Editing a nanobody against an Alteromonadales protein

The binder covers an exposed strand of the host cell attachment-required protein from Alteromonadales, along with the residues just after it and one side of a neighbouring helix. This surface mixes hydrophobic side chains, acidic ones and backbone groups available for hydrogen bonding.

Target sequence: MSSWILVADSARARLFNAETTESALSEIESMIHPEAQQHEQKLTSDLPGSQAGGATGSHHSVGGKTAPKKYEAVKFARELCKYLEAAHNAQKFSQLIVVAAPTFLGSLRKEMSSNVAKVITLEIDKDIVEQDVNSIRGHLPTILPHLAS

Starting nanobody: DVQLVESGGGLVQPGGSLRLSCAASGFTFSSYLMGWFRQAPGKEREFIGAINGSGLPTYYAISERGRFTISRDNSKNTLYLQMNSLRPEDTAVYYCAAGRDTVVPPHLTRNYLYWGQGTLVTVSS

Computed backbone of the complex, before any changes:
């Protein structure tokens, strides 16, 4: 029986395993949404007021930075939730802790399947994806929450 | 002299599988973050995945998670990419790359010091 800890923002998700409620975290995998950064860069370079090589990126859509960023965040949350559902169906974890930047946590809640949501034991709305593993562990309770059985 | 040499590319049917290899020499392989990228004609070079020197953690572009598996064998100085359920849009030149600094994002091409020449993968019926 293992707990997984997802630590994420809109562009990156880090996945950790805790074998017991008191153990240290072991980082096992990261998921990256490069298109969020790529779209952000292209939109910035294509913006009429930002100058630069707008002509070279003219085939890309033009829009406000907020709208494309939110769209890519929702796509990333959807893909992460698909991944978590597949892993849960494969019995890779029995409990899930979710730590995410405030607005991204909302996107994850919206996209999470009911089967995975049932095993979420803790949600923390913190933007800590760039912290080291020991610092991340420090944001969690000393004894990790456990589903009652 | 640092060299990265990809192999294992070729023509494959849709739905098929391929395993790419990247043989490394001229540096301490186990100390490097290794990555796979691909580039289709007329498109930007695209991140696939990366693997830390010790073998963990691994990093994947979310769109490729589940079909592609990155691994390494430090005793053979070799990086691998297992590609399953291949589709025509996977047609590209596949590159391996080596970077020393894991504090920068692993999906950015500018963070990689050394690059292979690439191996062509064609997915066509």
């Amino acid at each position: 029986m293992s707990s997984w800890i997802l630590v994420a923002d809109s562009a990156r998700a880090r996945l950790f395993n805790a074998e017991t409620t008191e153990s240290a975290l072991s980082e096992i995998e990261s998921m990256i949404h490069p298109e969020a950064q790529q779209h952000e860069q292209k939109l910035t370079s294509d913006l009429p007021g930002s100058q630069a090589g707008g002509a070279t990126g003219s085939h890309h859509s033009v829009g406000g930075k907020t709208a494309p960023k939110k769209y890519e965040a929702v796509k990333f949350a959807r893909e992460l939730c698909k991944y978590l559902e597949a892993a849960h169906n494969a019995q890779k974890f029995s409990q899930l802790i979710v730590v995410a930047a405030p607005t991204f946590l909302g996107s994850l809640r919206k996209e999470m399947s009911s089967n995975v949501a049932k095993v979420i034991t803790l949600e923390i709305d913190k933007d800590i994806v760039e912290q080291d593993v020991n610092s991340i562990r420090g944001h969690l309770p000393t004894i990790l929450p456990h589903l009652a059985s | 002299d640092v060299q990265l040499v990809e192999s294992g590319g070729g023509l494959v049917q849709p739905g098929g599988s391929l395993r790419l290899s990247c043989a490394a020499s001229g540096f301490t392989f186990s100390s490097y973050l290794m990555g796979w990228f691909r580039q289709a004609p007329g498109k930007e070079r695209e991140f696939i995945g990366a693997i830390n020197g010790s073998g963990l953690p691994t990093y994947y572009a979310i769109s490729e998670r589940g079909r592609f598996t990155i691994s390494r064998d430090n005793s053979k100085n070799t990086l691998y990419l297992q590609m399953n359920s291949l589709r025509p849009e996977d047609t590209a030149v596949y590159y391996c790359a080596a970077g020393r600094d894991t504090v920068v994002p692993p999906h950015l091409t500018r963070n990689y010091l050394y690059w292979g020449q690439g191996t062509l993968v064609t997915v066509s019926s």

Numbering runs sequentially along each chain and follows no antibody scheme. At the start, binder T58, Y60 and I62 pair backbone to backbone with target S30 and I32, while binder R65 forms a salt bridge with target E29. Every structure and outcome here is computed, with nothing measured in a lab.

Trial 1. Which label fits the predicted effect of P57N+T58S: beneficial, detrimental, or neutral?

Result: Detrimental. In the starting CDR2 loop, P57 rests against target E27 and the T58 backbone bonds to target S30. The variant cannot be placed reliably on the target, and neither edit can be blamed alone. The starting design remains the current lead.

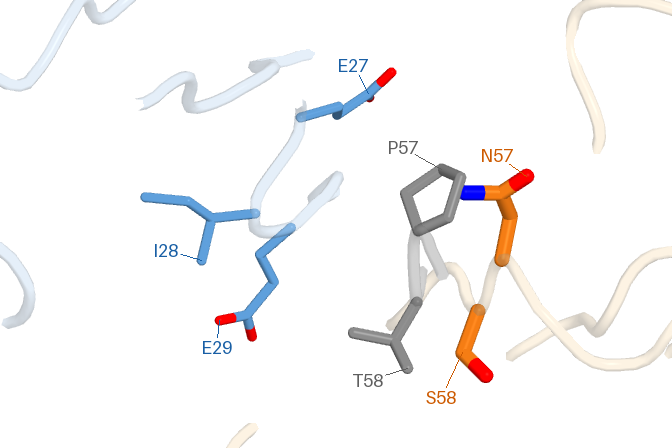
P57N+T58S near target E27, I28 and E29, with old side chains gray, new ones orange and target residues blue. These views use one predicted model apiece and draw its polar contacts as dashes; the description keeps to bonds found in a majority of the models.

Trial 2. Is V104L a neutral change as far as predicted binding goes?

Result: Yes, neutral. Neither valine nor the longer leucine keeps steady contact with the target from this CDR3 position. The edit is not kept.

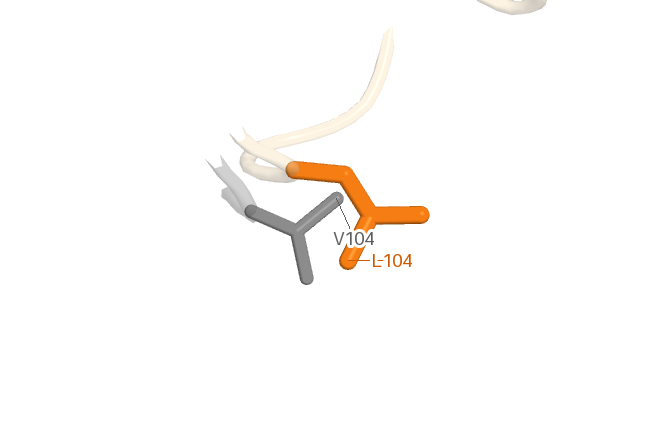
V104L, with no target residue near enough to draw.

Trial 3. Is the T58H variant expected to bind the target worse?

Result: No, about equally. Histidine preserves the backbone hydrogen bond to target S30, which may explain the tolerance. The current lead keeps threonine.

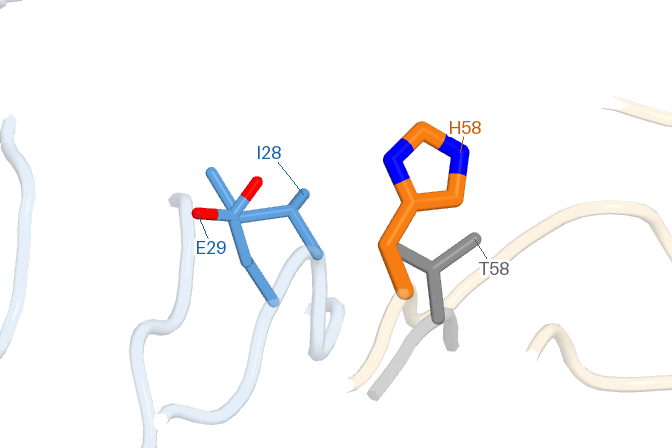
T58H beside target I28 and E29.

Trial 4. Is L56H+L108T predicted to be beneficial, detrimental, or neutral?

Result: Detrimental. L56 in CDR2 only grazes target E27 and I28, and L108 in CDR3 has no steady partner. Making both polar leaves no dependable binding pose, though their separate effects are unknown.

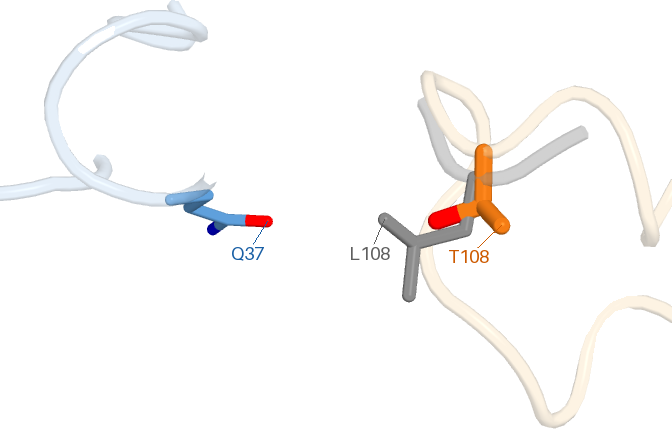
L108T near target Q37.

Trial 5. Does P57H leave predicted binding unchanged?

Result: No, it's detrimental. Proline lies against target E27, whereas the histidine variant has no convincing placement. Proline's rigid ring may shape CDR2 for strand pairing, which would also fit the loss with P57N+T58S.

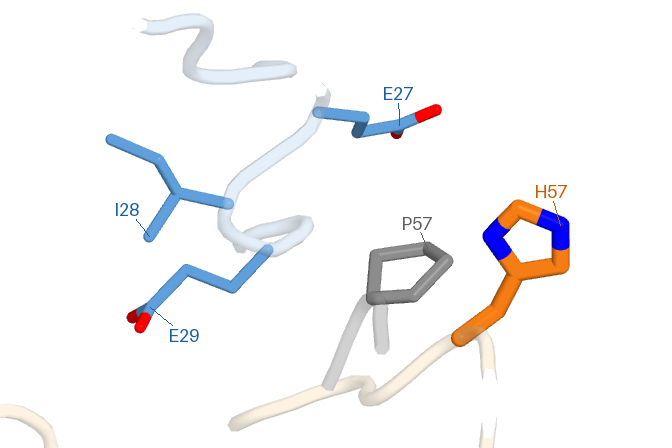
P57H beside target E27, I28 and E29.

Trial 6. Is the L56Y variant predicted to bind worse?

Result: Yes, worse. Leucine brushes target E27 and I28, and with tyrosine the pose becomes uncertain. Such light contacts explain little, although a bulky polar ring may fit poorly here.

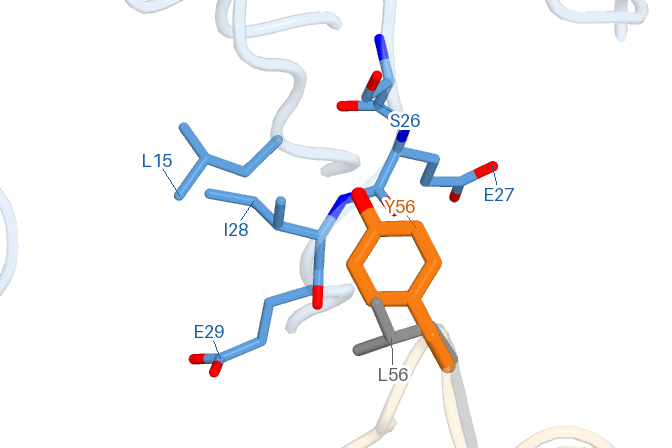
L56Y laid onto the earlier pose, near target L15 and S26 through E29.

Trial 7. How does the prediction class Y59D: beneficial, detrimental, or neutral?

Result: Detrimental. Y59 in CDR2 covers target S30 and I32, and the aspartate variant finds no reliable pose. A negative charge is probably costly beside the hydrophobic isoleucine on an already acidic strand.

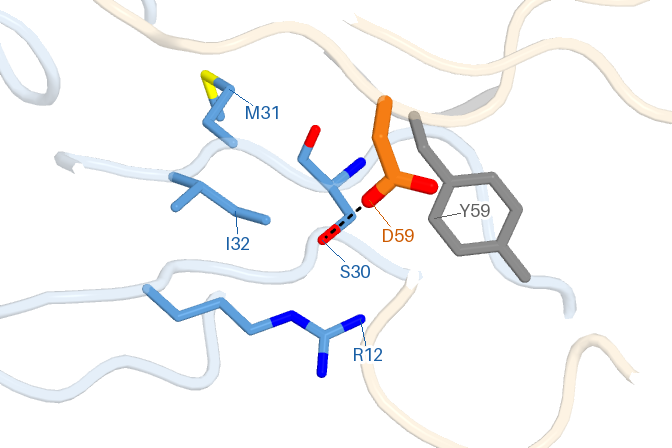
Y59D with target R12, S30, M31 and I32.

Trial 8. Is P106F neutral for modelled binding?

Result: No, it's detrimental. P106 in CDR3 sits against target I32, but the phenylalanine variant cannot be positioned with confidence. The larger ring may crowd the site or change the loop's shape.

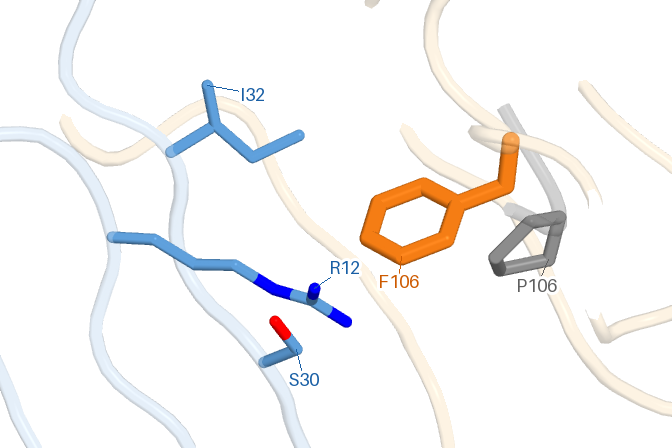
P106F near target R12, S30 and I32.

Trial 9. Is H107E expected to weaken binding?

Result: No, it is predicted to strengthen it. Histidine in CDR3 touches target I32, P34 and Q37 and hydrogen bonds to the last. Glutamate keeps the I32 contact and forms a salt bridge with target R12, a charge pairing that plausibly drives the gain. Elsewhere, binder T58 gains a hydrogen bond to target E29, and binder F47 loses touch with target P34. This variant becomes the current lead.

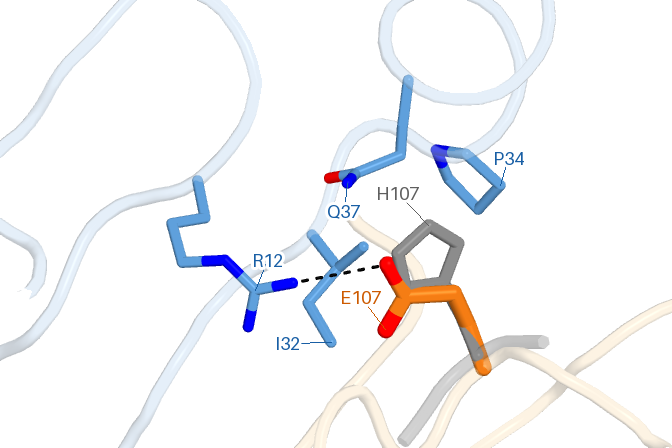
H107E among target R12, I32, P34 and Q37.

Trial 10. Which label suits the computed effect of E107Y: beneficial, detrimental, or neutral?

Result: Detrimental. Glutamate engages target R12 and I32, while tyrosine yields no trustworthy pose. An uncharged ring cannot replace the salt bridge, supporting the idea that charge matters here.

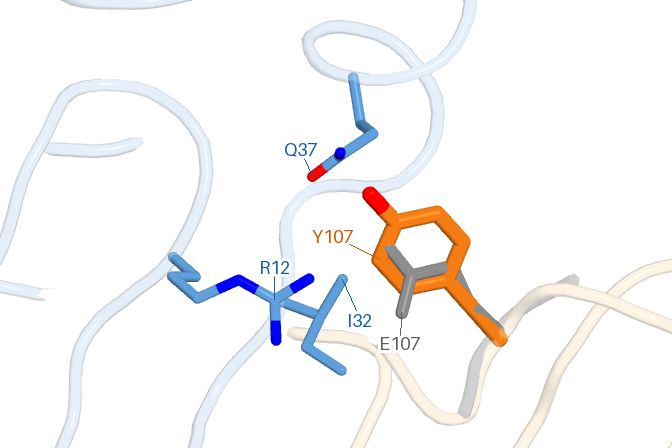
E107Y laid onto the earlier pose, with target R12, I32 and Q37.

Trial 11. Is Y59T+R110Q a neutral change for predicted binding?

Result: No, it's beneficial. Threonine gives up tyrosine's contact with target I32 but stays against target S30 and adds a hydrogen bond to it. Neither arginine nor glutamine at CDR3 position 110 has a steady target partner. Binder I62 also gains contact with target H33, as binder P106 leaves target I32. The new hydrogen bond is a plausible cause, but neither edit is tested alone. Both enter the current lead.

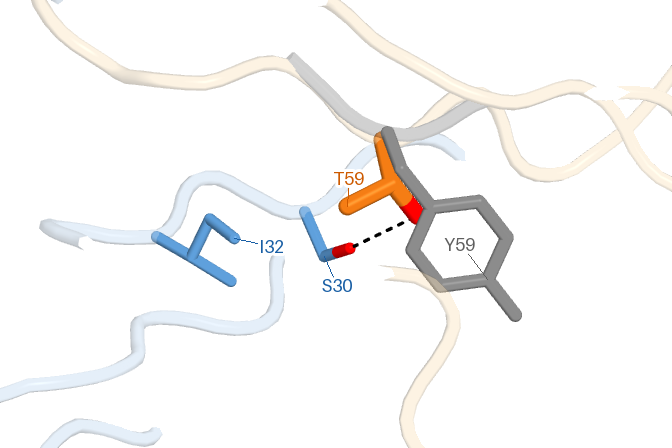
Y59T beside target S30 and I32.

Trial 12. On this background, is the V104L variant expected to bind worse?

Result: Yes, worse. Neither side chain holds a lasting contact with the target, so the contacts do not explain the loss. Valine stays.

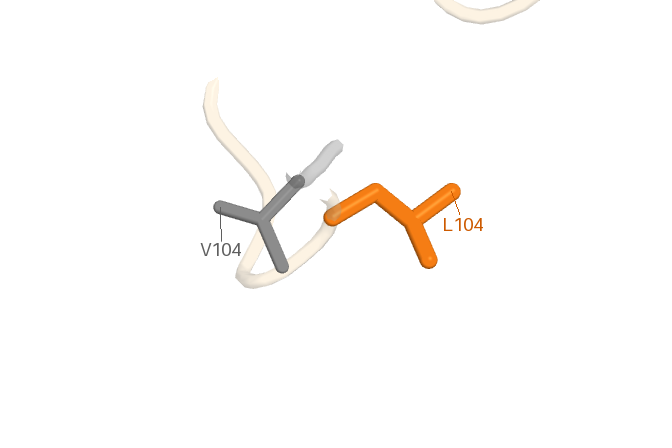
V104L with the old binder laid onto the new pose and no target residue close enough to draw.

Trial 13. Does T58L come out as beneficial, detrimental, or neutral in the prediction?

Result: Strongly detrimental. The T58 backbone now bonds to both target I28 and S30, and leucine leaves no credible pose. Threonine favors strand geometry and is polar, as is the histidine tolerated on an earlier background. A wholly hydrophobic side chain may disturb the pairing.

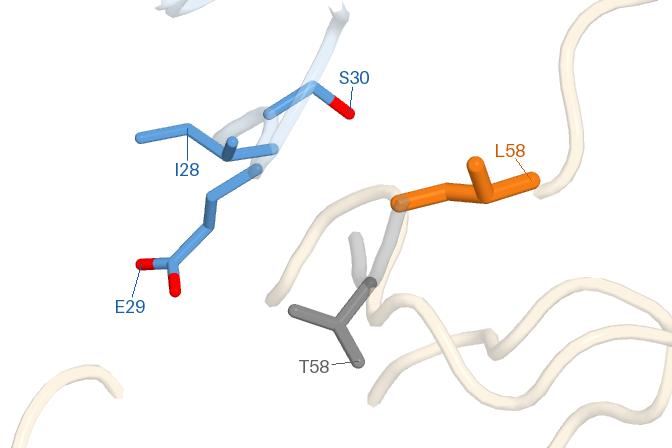
T58L laid onto the earlier pose, beside target I28, E29 and S30.

Trial 14. Is the T59V+E107F variant predicted to bind worse?

Result: Yes, far worse. In the current lead, T59 hydrogen bonds to target S30, while E107 pairs with target R12, touches I32 and hydrogen bonds to Q37. The edits remove both polar groups, and the pose becomes unreliable. Either loss, or both, could be responsible.

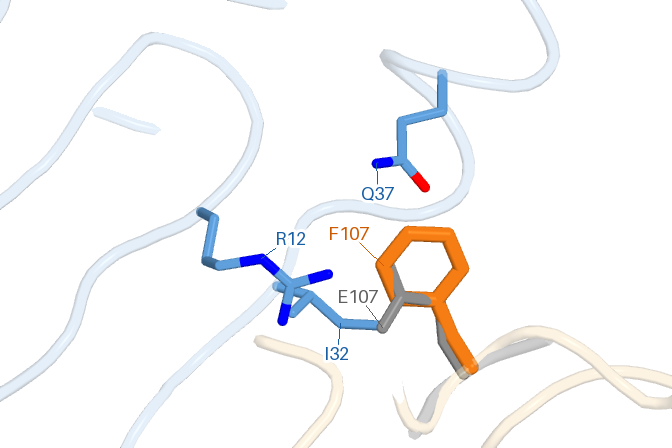
E107F laid onto the earlier pose, near target R12, I32 and Q37.

Trial 15. Is P105Y neutral as far as computed binding goes?

Result: No, it's beneficial. Proline in CDR3 only skims target R12. Tyrosine lies against target R12 and E130 and hydrogen bonds to the glutamate, and the binder shifts position. Its long ring and hydroxyl tip seem well suited to these two charged residues. The edit joins the current lead.

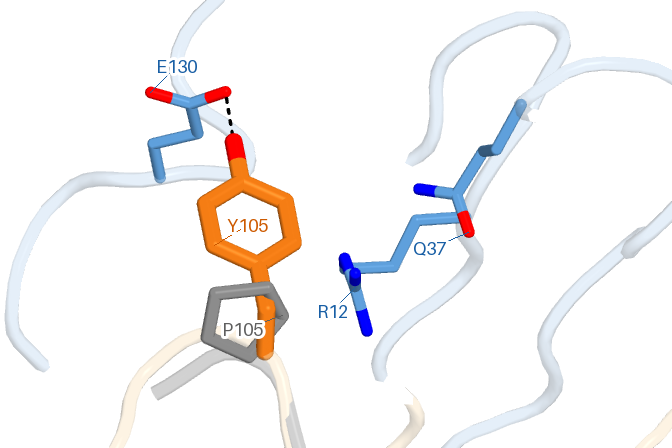
P105Y with the old binder laid onto the new pose, near target R12, Q37 and E130.

Trial 16. With Y105 in place, is the V104L variant expected to bind worse?

Result: No, better. Valine makes only glancing contact with target R12, whereas leucine settles against target E130. The pose moves again, and binder T58 picks up a hydrogen bond to target E29. Since the same edit is neutral or harmful on earlier backgrounds, Y105 probably places the loop where leucine's extra reach is useful. The edit is carried forward.

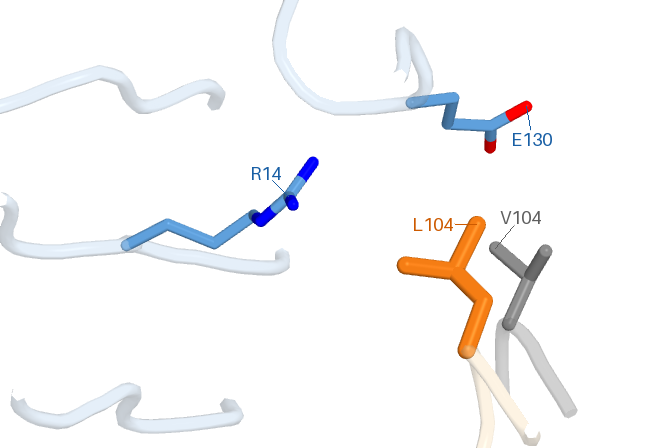
V104L near target R14 and E130.

Trial 17. Which label fits the predicted effect of L56H+T58S: beneficial, detrimental, or neutral?

Result: Detrimental. L56 now rests on target I28, while histidine just brushes target E27 and I28. Serine keeps the backbone bond to target S30 but loses threonine's bonds to target I28 and E29. The pose shifts, with binder P57 leaving target I28 and binder I62 meeting target H33. Binder E46 also comes close to the like-charged target E35. A looser hold on the strand may explain the loss, but the two edits cannot be separated.

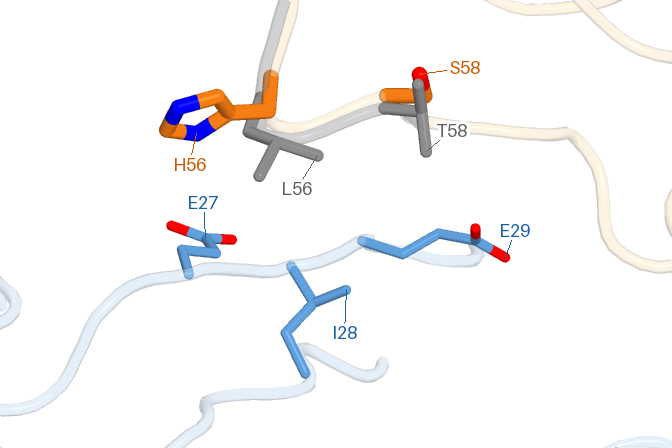
L56H+T58S beside target E27, I28 and E29.

The best design overall is the one from trial 16, carrying Y59T+V104L+P105Y+H107E+R110Q. It ranks far above the start in predicted binding, and its modelled interface is moderately confident.

Final sequence: DVQLVESGGGLVQPGGSLRLSCAASGFTFSSYLMGWFRQAPGKEREFIGAINGSGLPTTYAISERGRFTISRDNSKNTLYLQMNSLRPEDTAVYYCAAGRDTVLYPELTQNYLYWGQGTLVTVSS

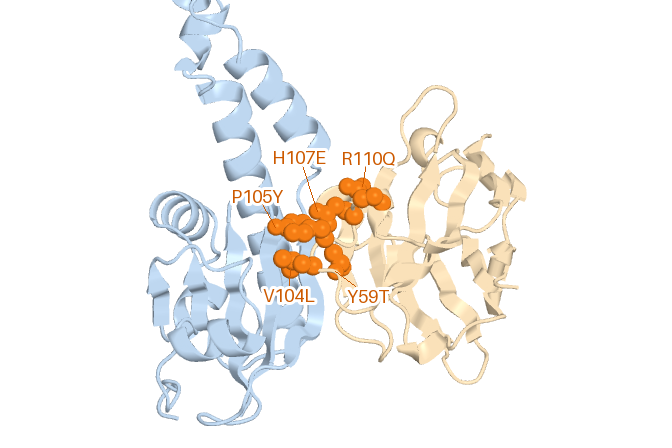
The final complex, with the target pale blue, the binder pale orange and side chains that differ from the start as orange spheres.

The predictions favor a binder that pairs with the target strand from I28 to I32 through the backbones of T58, Y60 and I62. Framework side chains support this pairing, though no trial edits them: F47 covers target I32, I62 reaches target M31, F76 and E79, and R65 meets target E29 and Y83.

In CDR2, they favor hydrophobic L56, rigid P57, threonine at 58 and probably a small hydroxyl-bearing side chain at 59 facing target S30. In CDR3, they favor an acid at 107 for target R12, tyrosine at 105 for target R12 and E130, and leucine at 104 once that tyrosine is present. They disfavor tyrosine at 56 or 107, histidine at 57, leucine at 58, aspartate at 59 and phenylalanine at 106.